Substitutions in an antibody Fv modelled against a hemerythrin-like protein

The target is a hemerythrin-like domain-containing protein from a Deltaproteobacteria bacterium, possibly a single domain of it: MTSFDALESAHRDIVPRLQMLCDAVRDAGEKDQLVFFDEIRVRIEKAHSVDELLEPFMALSTSAFRGFAMNWESIAILDEVLETSSHISEILARGEETVH

The starting Fv, with each chain numbered sequentially: VH: EVQLVESGGGLVQPGGSLRLSCAASGFTDRIPIIHWVRQAPGKGLEWVAYILTDYGLTSYADSVKGRFTISADTSKNTAYLQMNSLRAEDTAVYYCARPDYTSDDDEMRVYWGQGTLVTVSS VL: DIQMTQSPSSLSASVGDRVTITCRASQSIGNRLAWYQQKPGKAPKLLIYSASTLQSGVPSRFSGSRSGTDFTLTISSLQPEDFATYYCQQQRISRWTFGQGTKVEIK

Predicted complex (target, then binder):
């Protein structure tokens, strides 16, 4: 199958990595970072359509401008989240997504 | 004093499996991340995978995803690359590599092992 | 992923020549770029990290610089032991990517 389900991909690939990020920022004691990323995680987890991914993906893409002092482990996890969300966004822009 | 030593390379038929090891010694801190990088004969360097050991995060190049599995045993300061469903294009010298995490600037310095040769040929 | 475009792919130069190798990143990576020297049968050897910081034990004839997403490795006076292939590597994200390499041959 060459069809792509953006919502399933976000739930399967992004939500678990955002949970890892939340665990890492919690371990670092970064309360503002935890609140920010956990809200994004919940919104993606509860999304029922691709349209509901737009705002949380925008929040992820602009996270670098929030001035967070992130440790290196948190940055590595965030980079994987951004790579995955960027990949999904690219597929959506090309119109290759399968809508159900 | 610090050392990364790869092992487990050899000759294998297409469709076969090998497990590479990367043993680390001489580091004063835990090993938080290990990479595998490969180089096919006469070609450039290609990143293969990494593992972030504290959180279980793994990442793979598209060319190996689903066939290779990176893992680590922190009690032995050793990382592994399980390679399944090997193809001729997987023939390469495989290096393990570790960023130096003794300071923020040091994360940009990378230690390399000597490499181990994997040959996939019928 | 971040692509690194390295040039030239090869060059020939005489001992004493000034040699310049460039890499361009497909997006901003800040100073998170390393340069490596590799001789046949050996692992890559780190020369420069953070775009311009010389690794300990590397001769001062090697230097690195950045202008935006363009990075340059310079060998101010080529020596016979500098015959090797050189690679750049982006370290902005942990999914590392390398330039294609530049083979330096001594006339």
């Amino acid at each position: 199958m060459t069809s792509f389900d953006a919502l399933e991909s976000a739930h399967r690939d992004i939500v678990p990595r955002l949970q890892m990020l939340c665990d890492a920022v919690r371990d670092a004691g970064e309360k503002d970072q935890l609140v920010f990323f956990d809200e994004i995680r919940v919104r993606i987890e509860k999304a029922h359509s691709v349209d509901e991914l737009l705002e949380p993906f925008m929040a992820l893409s602009t996270s670098a401008f929030r001035g967070f002092a992130m440790n290196w482990e948190s940055i590595a996890i965030l980079d994987e989240v951004l790579e995955t969300s960027s990949h999904i966004s690219e597929i959506l822009a090309r119109g290759e997504e399968t809508v159900h | 004093e610090v050392q990364l030593v790869e092992s487990g390379g050899g000759l294998v038929q297409p469709g076969g499996s090998l497990r590479l090891s990367c043993a680390a010694s001489g580091f004063t801190d835990r090993i938080p991340i290990i990479h595998w990088v490969r180089q096919a004969p006469g070609k450039g360097l290609e990143w293969v995978a990494y593992i972030l050991t504290d959180y279980g995060l793994t990442s793979y190049a598209d060319s190996v995803k689903g066939r290779f599995t990176i893992s680590a045993d922190t009690s032995k300061n050793t990382a592994y690359l399980q390679m399944n469903s090997l193809r001729a294009e997987d023939t390469a010298v495989y290096y393990c590599a570790r960023p130096d995490y003794t300071s923020d600037d040091d994360e940009m310095r990378v230690y390399w092992g000597q490499g181990t040769l994997v040959t996939v040929s019928s | 992923d971040i692509q690194m475009t390295q040039s030239p792919s090869s060059l020939s130069a005489s001992v004493g020549d000034r040699v310049t190798i460039t890499c361009r990143a497909s997006q901003s990576i800040g100073n998170r770029l390393a340069w490596y020297q590799q001789k046949p049968g050996k692992a890559p050897k780190l020369l420069i990290y953070s775009a311009s910081t010389l690794q300990s034990g590397v001769p001062s004839r090697f230097s690195g610089s950045r202008s935006g997403t363009d990075f340059t490795l310079t060998i101010s006076s080529l020596q016979p032991e500098d015959f090797a292939t050189y690679y750049c590597q982006q370290q902005r994200i942990s999914r590392w990517t390398f330039g294609q390499g530049t083979k330096v041959e001594i006339k």

All structures and effects on binding described here are computational predictions, not measurements.

With heavy-chain Y55V, predicted binding falls steeply relative to the starting design, the first parent. Tyr55, in CDR-H2, lies against the target's Asp23, Ala24, Glu73 and Ile77 and hydrogen-bonds to Asp27. The valine design cannot be placed reliably on the target, probably because so short a side chain neither spans this patch nor supplies the hydrogen bond.

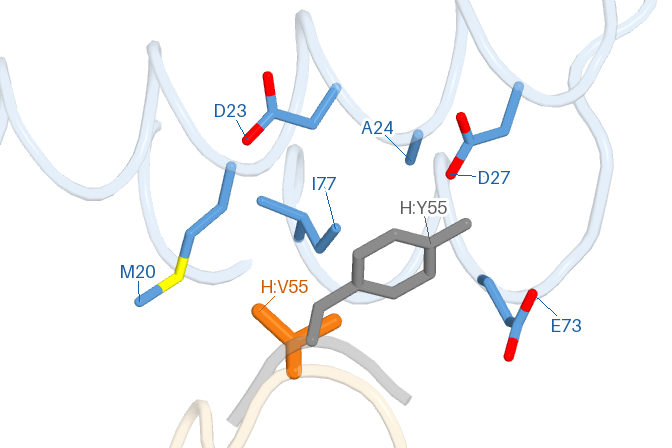
Heavy-chain Y55V overlaid on the parent's pose near target Asp23, Ala24, Asp27, Glu73 and Ile77, with the old side chain gray, the new one orange and target residues blue. These views use one predicted model apiece and draw its polar contacts as dashes; the discussion ignores those that don't recur across predictions.

Heavy-chain Y55L is also computed to bind far worse than the parent, and its position on the target is uncertain. Leucine is longer than valine but still lacks tyrosine's flat ring and hydroxyl. Hydrophobic bulk alone appears insufficient beside the target's Asp27.

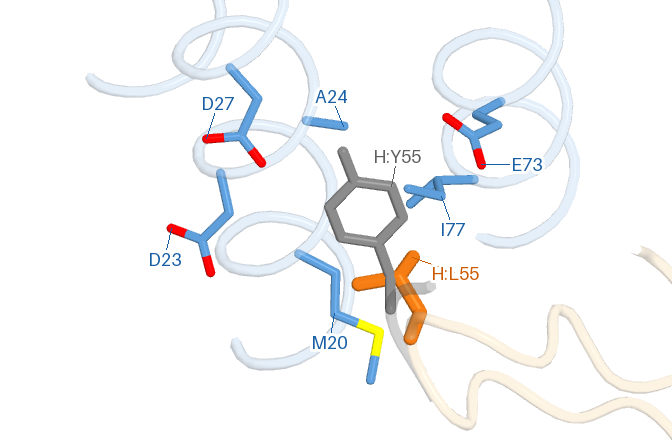
Heavy-chain Y55L overlaid on the parent's pose among target Asp23, Ala24, Asp27, Glu73 and Ile77.

The heavy-chain P32S + Y50F design looks like an improvement in the model and becomes the parent. Ser32, in CDR-H1, touches the target's Trp72 as proline did. In CDR-H2, Phe50 rests against the target's Glu80, to which tyrosine donated a hydrogen bond. That bond is apparently dispensable, but the contacts do not explain the gain, and neither substitution can be credited alone.

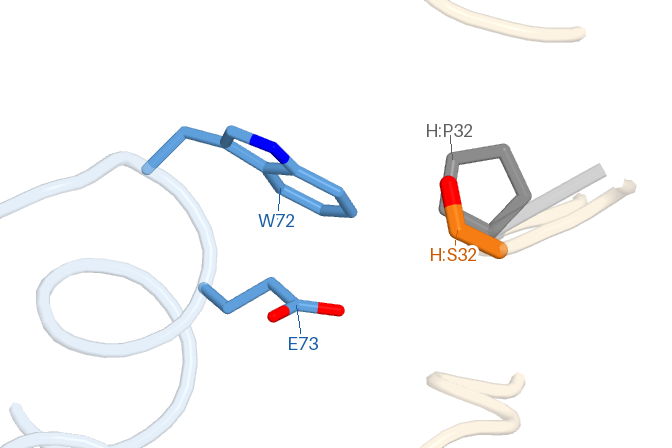
Heavy-chain P32S beside target Trp72 and Glu73.

After heavy-chain F50Q, modelled binding drops sharply, and no dependable complex emerges. Glutamine could in principle hydrogen-bond to the target's Glu80, but it removes the ring that lay against that residue. Since both tyrosine and phenylalanine support an interface, the aromatic ring seems to matter more here than a polar group.

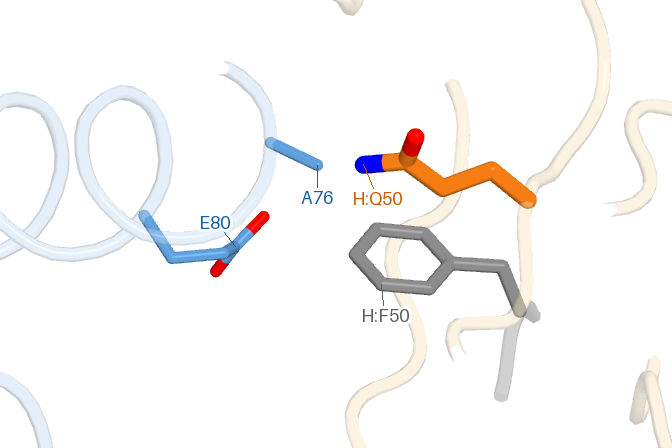
Heavy-chain F50Q near target Ala76 and Glu80.

For heavy-chain L57M + S59D, the prediction is much weaker binding, with no well-defined placement. In the parent, Leu57 of CDR-H2 sits among the target's Arg17, Met20, Ile77 and Glu80, while Ser59 hydrogen-bonds to Glu80. Aspartate would set a negative charge beside that glutamate, and flexible methionine may fill leucine's site less snugly. Either could account for the loss.

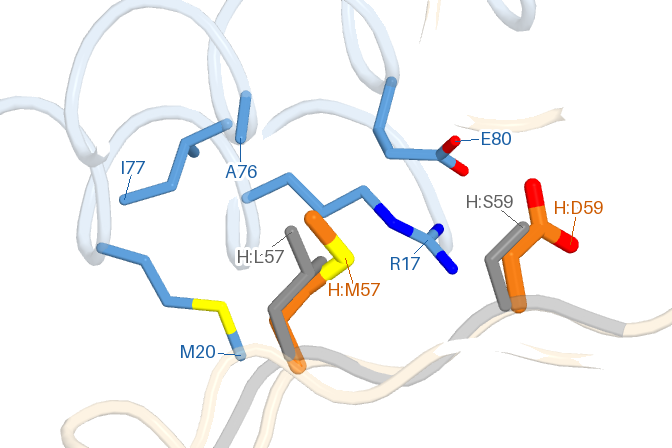
Heavy-chain L57M + S59D overlaid on the parent's pose near target Arg17, Met20, Ile77 and Glu80.

The heavy-chain I33E + L57I design looks like a large step backward in the model, which cannot dock it with confidence. Glutamate replaces a nonpolar CDR-H1 contact with the target's Trp72 and brings negative charge toward an already acidic surface. Isoleucine branches nearer the backbone than leucine and may fit poorly between the target's Met20 and Ile77. The two effects cannot be separated.

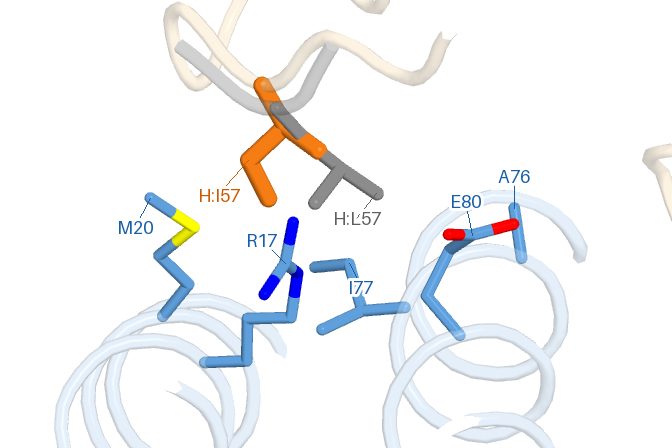
Heavy-chain L57I overlaid on the parent's pose near target Arg17, Met20, Ile77 and Glu80.

With heavy-chain D54K + Y55R, predicted binding moves neither up nor down appreciably, and the parent is kept. Asp54 lay against the target's Glu73, pairing like charges, whereas Lys54 only grazes Glu73 and Asp27. Arg55 preserves contact with the target's Asp23 and Ala24 and forms salt bridges to Asp27 and Glu73, but loses tyrosine's contact with Ile77. Better charge matching may be offset by poorer nonpolar packing.

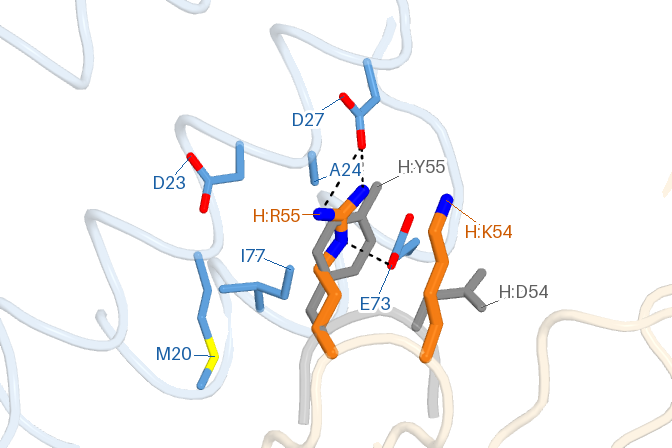
Heavy-chain D54K + Y55R near target Asp23, Ala24, Asp27, Glu73 and Ile77.

For heavy-chain Y55K + light-chain R92F, computed binding worsens greatly, and the arrangement of the complex is unresolved. Lysine lacks the broad, flat group that both tyrosine and arginine offer at position 55. Phenylalanine cannot make the salt bridge that Arg92, in CDR-L3, forms with the target's Asp79. Two separate attachment points are disturbed, so the loss cannot be assigned to one.

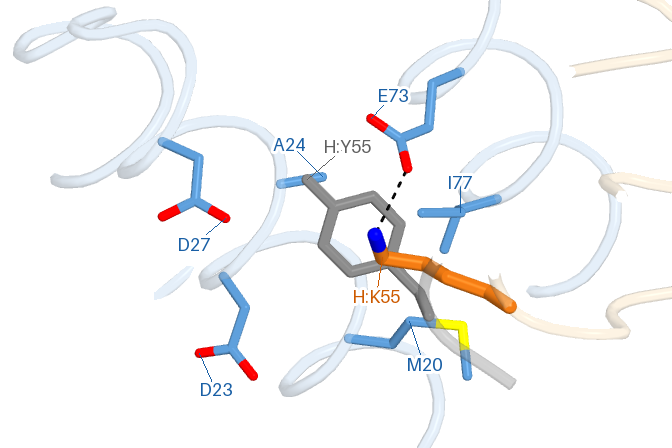
Heavy-chain Y55K among target Asp23, Ala24, Asp27, Glu73 and Ile77.

Heavy-chain L57F appears to be a major setback for predicted binding. Phe57 keeps leucine's contacts with the target's Ile77 and Glu80 but loses Arg17 and Met20, and the Fv shifts. Heavy-chain Leu52 moves from the target's Trp72 and Ile77 to Ala76, and heavy-chain Pro99 and Val110 meet Trp72 while Ser32 leaves it. The ring seems too bulky for leucine's site, and the new contacts do not compensate.

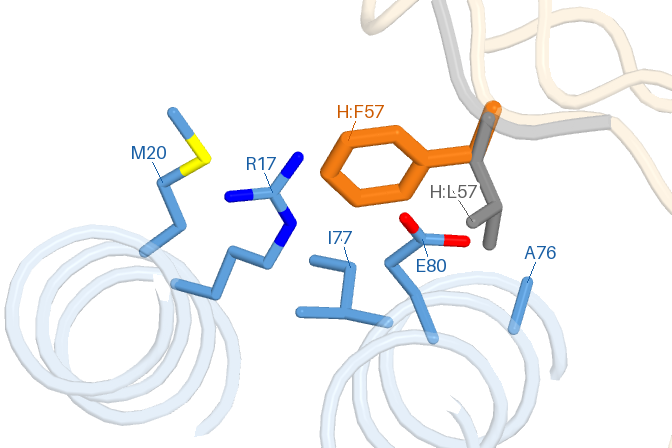
Heavy-chain L57F near target Arg17, Met20, Ile77 and Glu80, with the parent overlaid on the new pose.

After heavy-chain I33R + light-chain R92N, modelled binding falls far below the parent's, and no trustworthy pose is found. Arginine replaces a compact hydrophobic contact with the target's Trp72, and neutral asparagine gives up the salt bridge to Asp79. Designs with either charge at heavy-chain position 33 thus fare badly, as do both that lack light-chain Arg92, although each carries a second substitution.

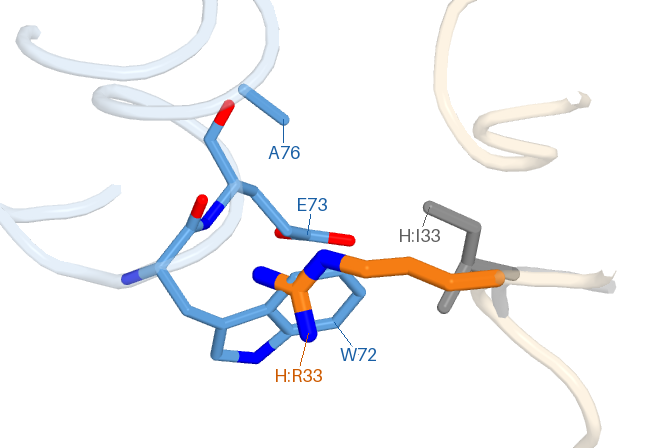
Heavy-chain I33R overlaid on the parent's pose near target Trp72, Glu73 and Ala76.

For heavy-chain D54K alone, predicted binding improves, and this design becomes the parent. Lysine makes only glancing contact with the target's Asp27 and Glu73, so the gain probably comes from removing aspartate's repulsion with Glu73 and adding positive charge near an acidic patch. The comparison also implies that Y55R cancels this benefit in the earlier pair, despite its salt bridges.

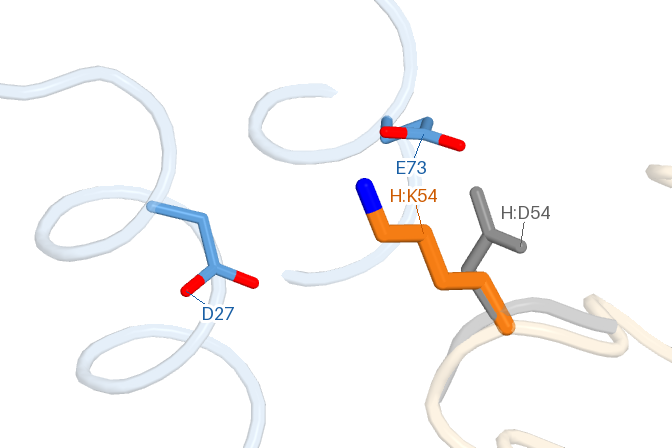
Heavy-chain D54K near target Asp27 and Glu73.

The heavy-chain Y101I + light-chain I93V design looks about even with the parent in the model and is not carried forward. Ile101, in CDR-H3, still touches the target's Trp72, and Val93, in CDR-L3, still touches Asp79. Heavy-chain Ser32 loses its contact with Trp72. Both substituted positions appear to tolerate smaller nonpolar side chains, at least in combination.

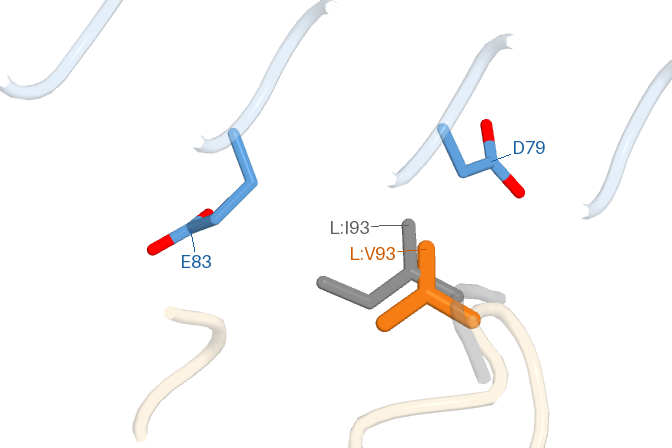
Light-chain I93V near target Asp79 and Glu83.

With heavy-chain Y101F + light-chain I93L, computed binding moves upward, giving a new parent. Phe101 keeps the contact with the target's Trp72, suggesting that tyrosine's hydroxyl is unnecessary. Leu93 retains the target's Asp79 and also reaches Glu83. This broader contact could explain the gain, but neither substitution is tested separately.

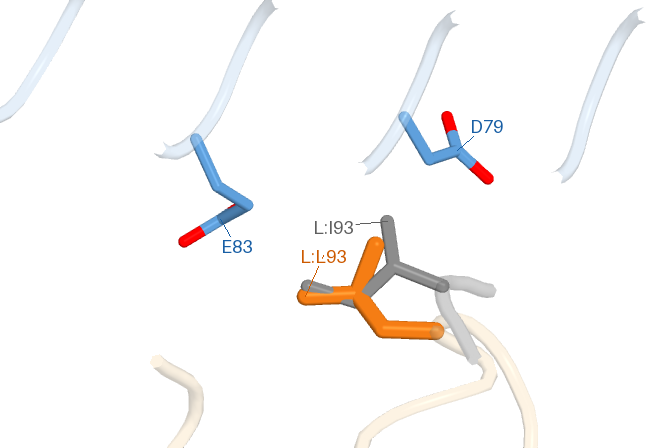
Light-chain I93L near target Asp79 and Glu83.

For heavy-chain Y55K + S59A, predicted binding worsens. Lys55 keeps the target's Asp23 and Ala24 and forms a salt bridge to Asp27, but loses tyrosine's contacts with Glu73 and Ile77. Ala59 cannot make serine's hydrogen bond and scarcely reaches the target's Glu80. Heavy-chain Thr58 also loses a backbone hydrogen bond to the target's Arg17. A new salt bridge from light-chain Arg95 to Glu80 and a contact from heavy-chain Leu52 to Ala76 apparently do not offset these combined losses.

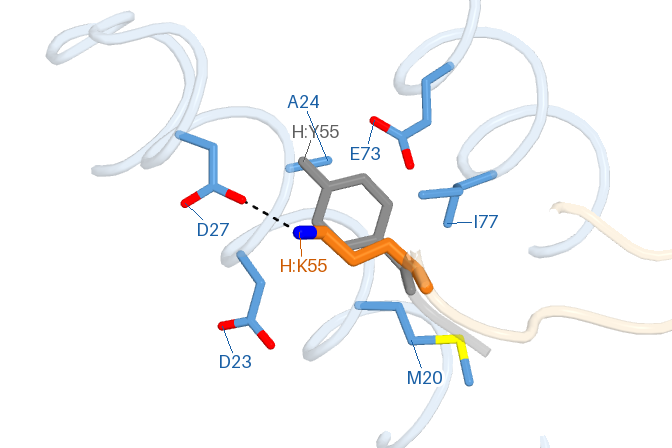
Heavy-chain Y55K with target Asp23, Ala24, Asp27, Glu73 and Ile77.

Heavy-chain L57Q looks far worse than the parent in the model. Gln57 retains only the target's Glu80, losing Arg17, Met20 and Ile77. A polar amide is probably a poor match for the methionine and isoleucine lining this site. Together with the phenylalanine result, this suggests that both shape and hydrophobicity matter here.

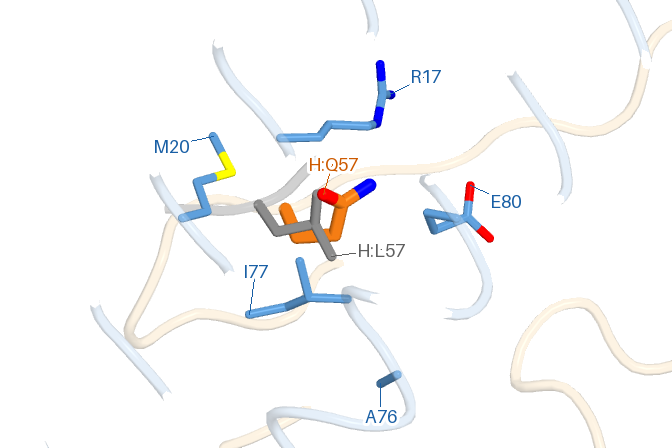
Heavy-chain L57Q near target Arg17, Met20, Ile77 and Glu80.

The best design carries heavy-chain P32S + Y50F + D54K + Y101F and light-chain I93L. It is predicted to bind far better than the starting Fv, with a confidently modelled interface.

Its sequence is: VH: EVQLVESGGGLVQPGGSLRLSCAASGFTDRISIIHWVRQAPGKGLEWVAFILTKYGLTSYADSVKGRFTISADTSKNTAYLQMNSLRAEDTAVYYCARPDFTSDDDEMRVYWGQGTLVTVSS VL: DIQMTQSPSSLSASVGDRVTITCRASQSIGNRLAWYQQKPGKAPKLLIYSASTLQSGVPSRFSGSRSGTDFTLTISSLQPEDFATYYCQQQRLSRWTFGQGTKVEIK

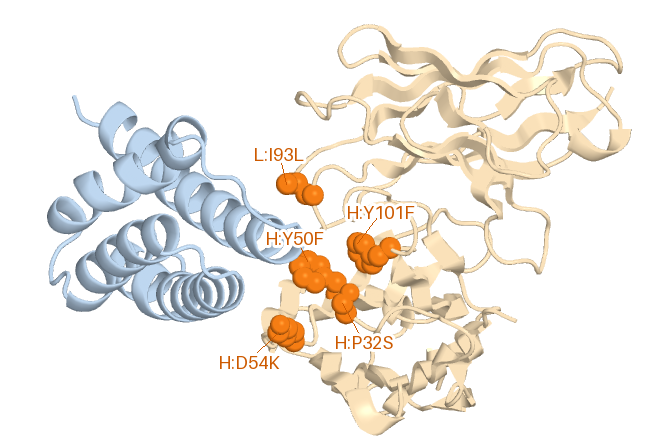
The whole final complex, with the target pale blue, the Fv pale orange and side chains that differ from the start as orange spheres.

On this acidic, helical surface, the predictions favor an interface anchored by CDR-H2. Heavy-chain position 55 is best served by tyrosine, which both reaches the target's Ile77 and hydrogen-bonds to Asp27, and position 57 by leucine, fitted among Arg17, Met20, Ile77 and Glu80. An aromatic ring at heavy-chain position 50 suits the target's Glu80, and lysine is preferred to aspartate at position 54, near Glu73. The target's Trp72 is covered by largely nonpolar heavy-chain residues, including Ile33, Leu52 and Phe101. On evidence from paired substitutions only, the predictions also favor heavy-chain Ser59 as a hydrogen-bond donor to Glu80, light-chain Arg92 opposite Asp79, and light-chain Leu93 across Asp79 and Glu83.

The predictions disfavor aliphatic replacements for heavy-chain Tyr55, a ring or amide in place of Leu57, glutamine at position 50 and, less certainly, charge at position 33. Positive charge appears helpful where it replaces a repulsive acid, but not where it costs close nonpolar contact.